# A minibinder on the strands of a Nitrosomonas YPEB domain protein

The surface covered by this binder was a patch of strands and short loops on the peptidase propeptide and YPEB domain-containing protein from Nitrosomonas. It mixed leucine and valine side chains with positively charged and small polar residues.

Target sequence: MTYRHCLLITVFIAGFISEVTAAQETFLHSQTSNQHAEISQQQAVTIARQHIPGRLLSVQHTANSYRVKILSSKGTVRIVTIDANSGAVIATH

The binder was a helical design of 86 residues.

Starting sequence: SREAIEAMQDALEAAILQHGKLNGGLSGEMMDAFAEMDDLLDQMAEAEEQGSGENPRLKRRILAIIRKYASQLPPAAARFRRLVLQ

The two are predicted to dock like this:
């Protein structure tokens, strides 16, 4: 539920992935539309949870970054900001 | 409105923080309850962005969760509840 905004740009034209294996990178590049090869939302979540262990609350994709909100077992709500192009952690709050 | 939803999100985060401080952390059950309320607020925010503006089902679910866990919620949850009710 939390990630439906990020998934509204669904690239999954039915069964397409098998159809354009050779052009796959170009198609994925066009689907992200902004930068070269952006990391996926799931990759960003994985990176963020490795950085700050906890339960995923939400993910927001902004122009060049992902903001991943995590709830720790201690009750802190932390936000990990990840560069959408490199996967580098830019900031934590 | 967007401002109202943002205020709810802020109030929920404050309640979660206070709960963790008072209890030395969150049980799995409380973590699930807080996460569901956060998700419901995200759904309300998405609906507001899409112009629907209608939130009664989502608000009712949030209030039901608050009621279910009322004895475990910290004082900060009162502001969250008030914002959801208005």
């Amino acid at each position: 539920m939390t990630y439906r905004h990020c998934l509204l740009i669904t690239v999954f034209i039915a069964g397409f992935i098998s159809e354009v294996t050779a052009a796959q990178e170009t198609f994925l590049h066009s689907q992200t539309s902004n930068q070269h090869a952006e990391i996926s939302q799931q990759q960003a979540v994985t990176i963020a949870r490795q950085h700050i262990p906890g339960r995923l609350l939400s993910v927001q994709h902004t122009a060049n970054s992902y903001r991943v909100k995590i709830l720790s077992s201690k009750g802190t709500v932390r936000i990990v900001t990840i560069d959408a192009n490199s996967g580098a952690v830019i900031a934590t709050h | 409105s967007r401002e109202a939803i943002e205020a709810m999100q802020d109030a929920l985060e404050a309640a979660i923080l206070q709960h963790g401080k008072l209890n030395g952390g969150l049980s799995g059950e409380m973590m699930d309850a807080f996460a569901e309320m956060d998700d419901l607020l995200d759904q309300m925010a998405e609906a507001e962005e899409q112009g629907s503006g209608e939130n009664p089902r989502l608000k009712r679910r949030i209030l039901a969760i608050i009621r279910k866990y009322a004895s475990q919620l910290p004082p900060a949850a009162a502001r969250f509840r008030r914002l959801v009710l208005q």

All structures and binding outcomes here were computed, not measured. Each trial made swaps in the best binder so far, called the parent sequence, and was compared with it. Residues belong to the binder unless identified as the target's.

## The helices facing the strands

In the first trial, Ile16→Val/Phe34→Leu was expected to weaken the complex. Ile16, in the first helix, had rested on target Gly75 and Val77, while Phe34, in the second, grazed target Leu71. The variant could not be placed reliably, perhaps because both smaller side chains left space unfilled.

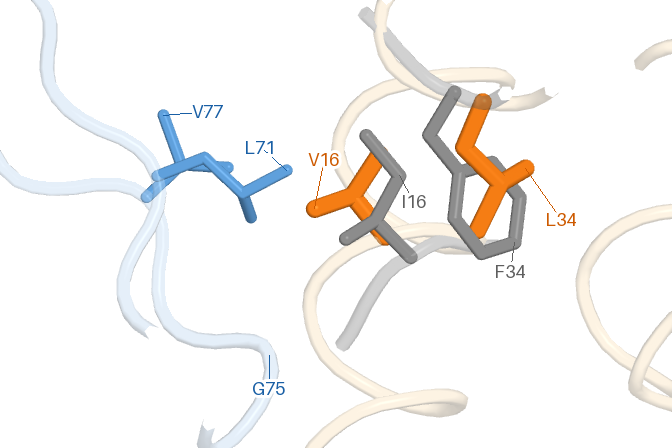
Ile16→Val/Phe34→Leu laid onto the earlier pose, with old side chains gray, new ones orange, and target Leu71, Gly75 and Val77 blue. These views use one predicted model apiece and draw its polar contacts as dashes; the description keeps to bonds found in a majority of the models.

The Asp38→Leu/Asp42→Asn variant gained a great deal of predicted affinity and became the parent sequence. In the second helix, Asp38 had touched target Leu57 and formed a salt bridge with target Lys69; leucine kept only the packing. Asn42 lacked the aspartate's faint contacts with target Leu57 and Ser58, and Met31 came off target Leu71. Removing two negative charges beside a hydrophobic residue may have outweighed those losses, though neither swap was tested alone.

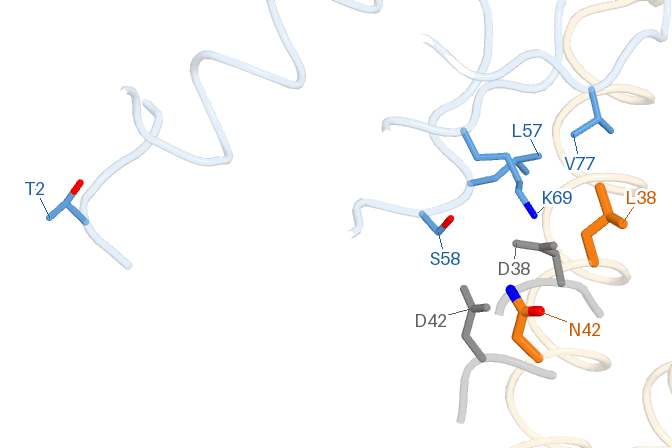
Asp38→Leu/Asp42→Asn near target Leu57, Ser58 and Lys69.

## The binder's loop and second helix

The Gly25→Lys/Leu26→Ala change was predicted to hurt binding badly and gave no dependable pose. In the loop, Leu26 had lain against target Leu71, Ser73 and Gly75, with a backbone-to-backbone hydrogen bond to that serine, while Gly25 skimmed target Ser73 and Lys74. Alanine would supply much less packing, and replacing glycine may have strained the loop.

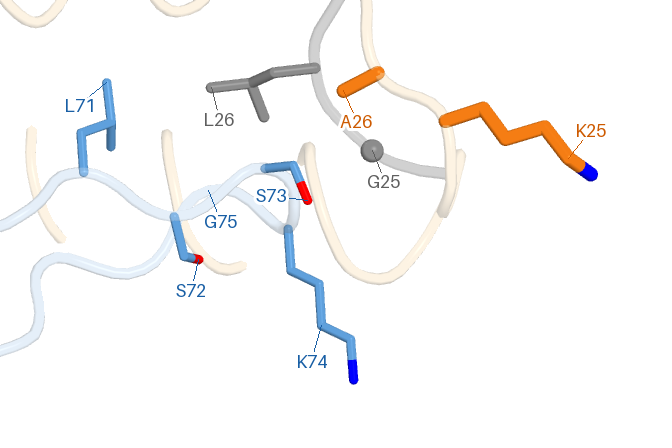
Gly25→Lys/Leu26→Ala laid onto the earlier pose beside target Leu71 through Gly75.

Modelled with the target, Met31→Glu/Pro56→Glu was seemingly a far weaker binder, with no trustworthy placement. Met31, in the second helix, had nestled against target Gly54, Arg55 and Ser73. Partly burying a carboxylate can be costly even near an arginine, although the swap at Pro56, which made no lasting target contact from the third helix, may also have mattered.

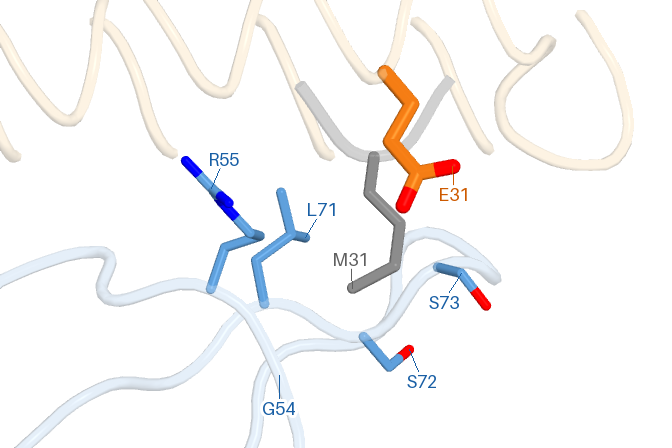
Met31→Glu among target Gly54, Arg55, Leu71 and Ser73.

Against the target, Phe34→Tyr/Asn55→Val was predicted to perform better than the parent sequence, and both swaps were carried forward. Tyr34 only brushed target Leu71, as phenylalanine had, and position 55 in the third helix had no consistent target contact either way. Met31 picked up packing against target Ser72, but the contacts of the swapped residues did not explain the gain.

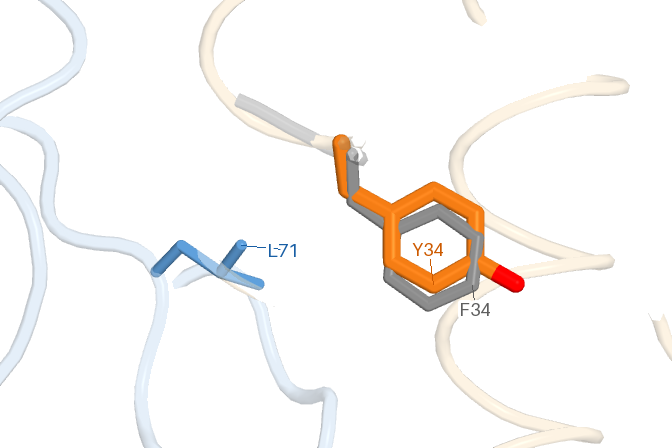
Phe34→Tyr beside target Leu71.

Leu26→His/Met31→Tyr was expected to weaken the complex greatly. Leu26 had covered target Ser73 and Gly75, and Met31 had reached target Gly54, Arg55, Ser72 and Ser73. No convincing arrangement emerged for the variant, suggesting that a rigid, more polar ring fitted poorly in at least one of these spots.

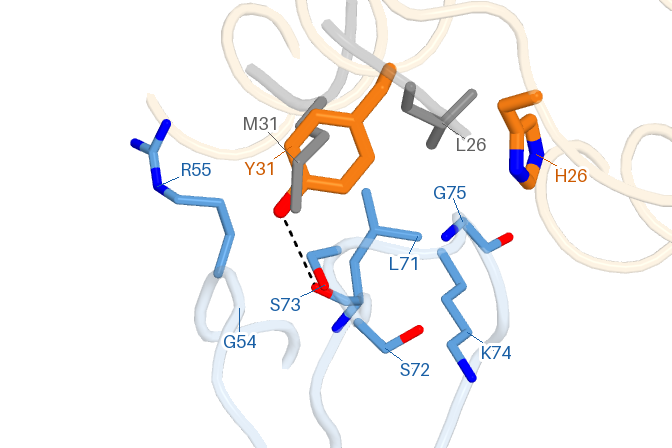
Leu26→His/Met31→Tyr against target Arg55 and Leu71 through Gly75.

The Met31→Gln/Asp39→Glu variant lost predicted affinity. Gln31 hydrogen-bonded to target Arg55 and still leaned on it and on target Ser73, but lacked methionine's contacts with target Gly54 and Ser72. Position 39, further along the helix, had no stable partner before or after. In this setting, the new bond may not have repaid the lost packing.

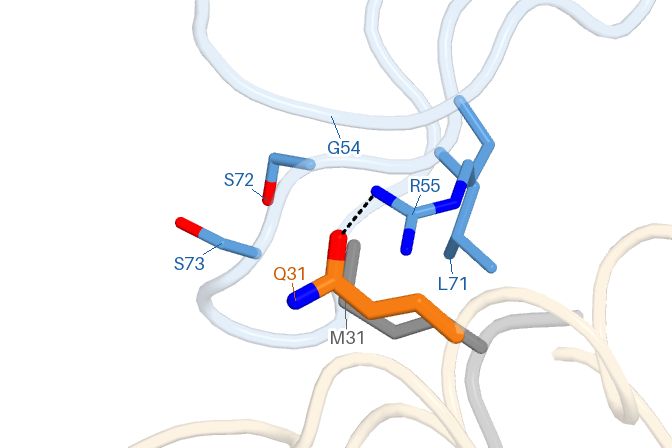
Met31→Gln with target Gly54, Arg55, Ser72 and Ser73.

The Leu17→Gln/Met31→Gln change was computed to hurt binding severely, leaving the pose unresolved. Leu17, in the first helix, had only lightly touched target Gly75 and Thr76. Since the preceding trial shared Gln31 and suffered less, losing this leucine may have compounded the loss of methionine's packing.

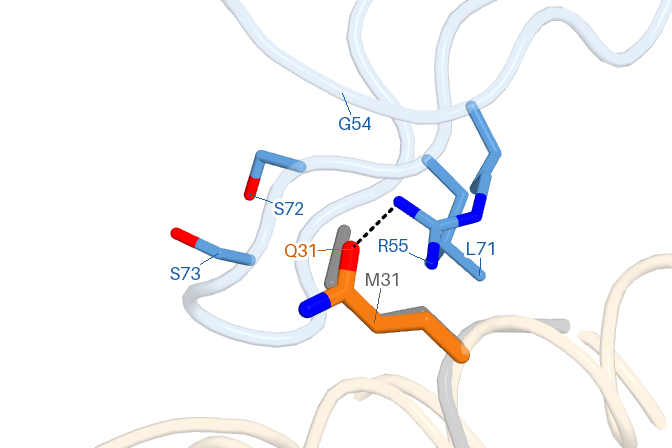
Met31→Gln, one of this pair of swaps, near target Arg55, Leu71 and Ser73.

## Position 38 and the periphery

Modelled in the complex, Leu38→Tyr was seemingly a much stronger binder, and it became the parent sequence. Tyrosine kept the packing against target Leu57 and added a hydrogen bond to target Lys69. Glu13 also gained a salt bridge with that lysine, and Asn42 a hydrogen bond to the backbone of target Leu57, while Met31 left target Gly54. This lone swap probably worked because the ring suited the leucine and the hydroxyl suited the lysine.

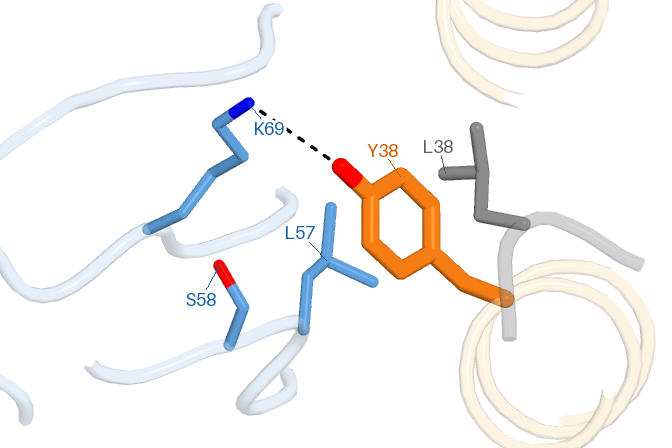
Leu38→Tyr beside target Leu57, Ser58 and Lys69.

Against the target, Glu3→Ala was predicted to perform on par with the parent sequence and was not kept. Neither side chain engaged the target from this spot early in the first helix, so the charge presumably mattered little.

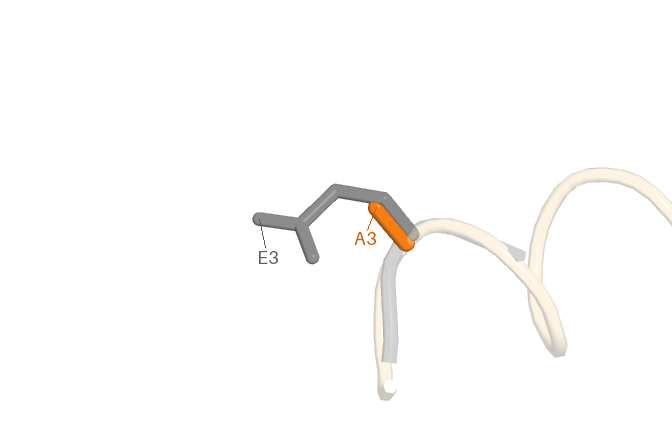
Glu3→Ala, with no target residue close enough to draw.

Gly20→Tyr/Asp32→Trp was expected to weaken the complex sharply. Gly20, in the first helix, had just reached target Lys74 and Gly75, whereas tyrosine pressed on target Gly75 and Thr76. Trp32, in the second helix, replaced a salt bridge to target Arg55 with packing. Ile16 shifted from target Gly75 to Val77, and Leu26 lost both target Leu71 and its backbone bond to target Ser73. The added bulk may have pried the loop away.

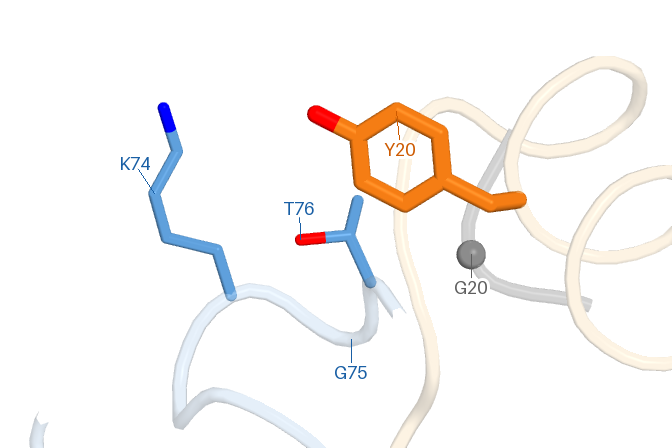
Gly20→Tyr against target Lys74, Gly75 and Thr76.

The Gly25→Asp/Tyr38→Ile variant lost much of its predicted affinity and had no reliable pose. Isoleucine could not reproduce tyrosine's hydrogen bond to target Lys69, and its branched shape is less comfortable in a helix. Aspartate might equally have disturbed the loop where Gly25 had passed target Ser73 and Lys74.

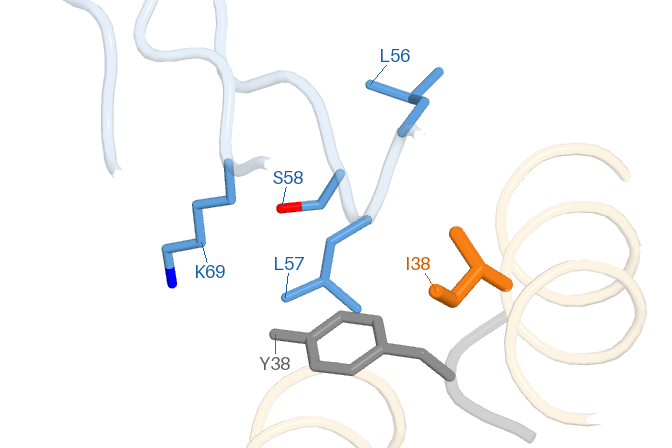
Tyr38→Ile near target Leu56, Leu57, Ser58 and Lys69.

The Tyr38→Asp/Pro56→Glu change was predicted to hurt binding heavily. Asp38 still touched target Leu57 but made no bond to target Lys69. Ala35 lost its packing with target Arg55, and Asn42 its bond to the backbone of target Leu57. Position 56 stayed out of steady contact, making the missing ring the likelier cause.

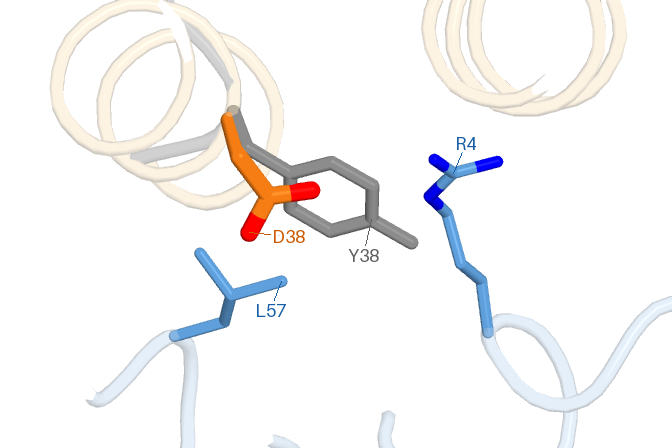
Tyr38→Asp near target Arg4 and Leu57, with the old binder laid onto the new pose.

## Around the target's Ser73 turn

Modelled with the target, Leu17→Lys/Ile66→Met was seemingly no different as a binder, so the parent sequence stayed. Leu17 had grazed target Gly75 and Thr76, and lysine grazed only the glycine. Position 66, in the third helix, held no regular contact with either side chain. Position 17 thus appeared not to require leucine, at least in this background.

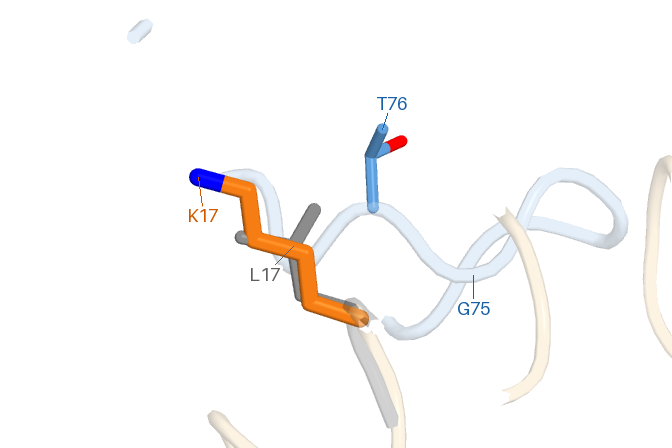
Leu17→Lys beside target Gly75 and Thr76.

Against the target, Leu26→Ile/Met31→Gln was computed to perform about as well as the parent sequence and was not adopted. Ile26 kept the backbone bond to target Ser73 and the contact with target Gly75, but not that with target Leu71. Gln31 retained methionine's packing against target Arg55, Leu71 and Ser73, lost target Ser72, and hydrogen-bonded to the arginine. Glutamine's effect apparently depended on context, perhaps on Tyr38 or the accompanying swap.

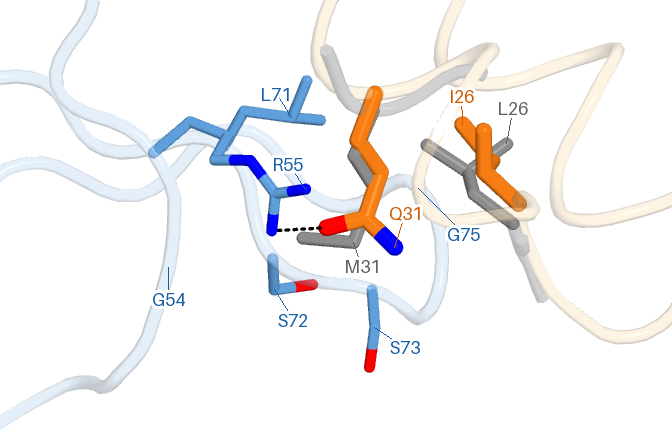
Leu26→Ile/Met31→Gln with target Arg55, Leu71, Ser73 and Gly75.

Glu13→Gln/Gly20→Asp was expected to weaken the complex drastically, and its placement was uncertain. From the first helix, Glu13 had paired with target Lys69 and rested on target Val77. Glutamine removed the charge needed for that salt bridge, while aspartate may have crowded target Lys74 and Gly75.

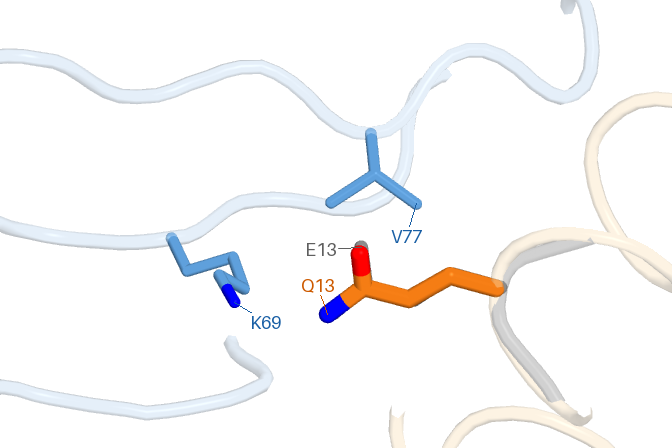
Glu13→Gln laid onto the earlier pose near target Lys69 and Val77.

The Met31→Gln/Tyr38→Asp variant showed a large loss of predicted affinity. Gln31 still lay against target Arg55, Leu71 and Ser73, and Asp38 touched target Leu57 and formed a salt bridge with target Lys69. However, the hydrogen bonds from the Gly28 backbone to target Arg55 and from Asn42 to target Leu57 disappeared. Since Gln31 had been tolerated alongside Ile26, this suggested that a salt bridge was a poor substitute for tyrosine.

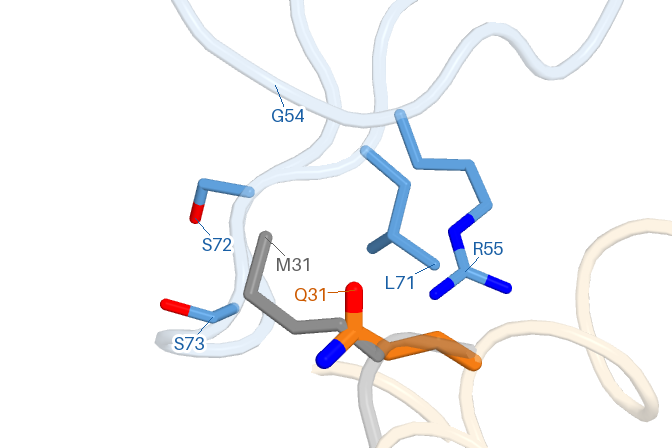
Met31→Gln facing target Arg55, Leu71, Ser72 and Ser73.

The Gly20→Tyr/Met31→Asp change was predicted to hurt binding greatly, with no credible pose. Short, charged aspartate probably could not cover target Arg55, Leu71, Ser72 and Ser73 as methionine had. Tyr20, beside the target's turn, had already appeared in a much poorer variant, so either swap could have been responsible.

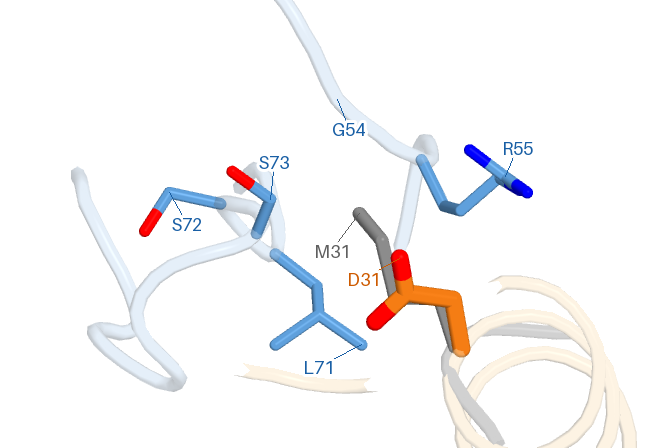
Met31→Asp laid onto the earlier pose among target Arg55, Leu71, Ser72 and Ser73.

## The whole interface

The best design overall carried Phe34→Tyr/Asp38→Tyr/Asp42→Asn/Asn55→Val. It was predicted to bind far better than the starting sequence, with a confidently modelled interface.

Final sequence: SREAIEAMQDALEAAILQHGKLNGGLSGEMMDAYAEMYDLLNQMAEAEEQGSGEVPRLKRRILAIIRKYASQLPPAAARFRRLVLQ

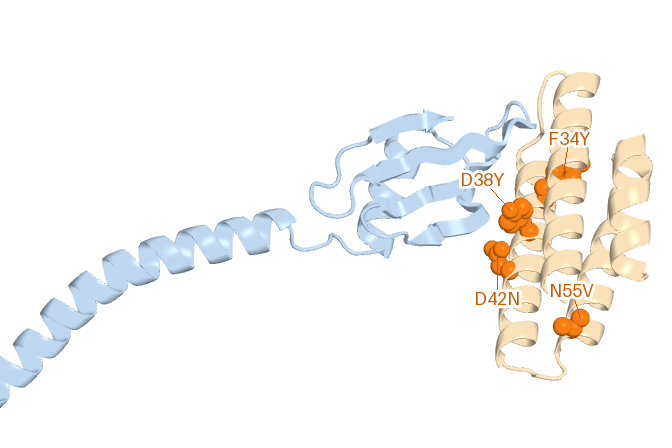
The final complex, with the target pale blue, the binder pale orange and the side chains that differ from the start as orange spheres.

The predictions favored tyrosine at binder position 38 most clearly, where it could both cover target Leu57 and hydrogen-bond to target Lys69. Near the target's turn, they favored an aliphatic residue at 26, with its backbone bonded to target Ser73, and a flexible, uncharged side chain at 31. Leucine and methionine filled those roles, and isoleucine with glutamine was a comparable pair.

Around these positions, the favored design met target Lys69 and Arg55 with acidic Glu13 and Asp32, added nonpolar packing from Ile16 and Ala35, and made hydrogen bonds through Asn42 and the Gly28 backbone. Their individual contributions were not isolated.

The predictions disfavored variants with an acid at 31 or 38, alanine at 26, rings at both 26 and 31, or larger residues in place of Gly20 and Gly25. Those warnings all came from paired swaps, but together they pointed toward close, uncharged packing on the strands, with room left for the target's turn.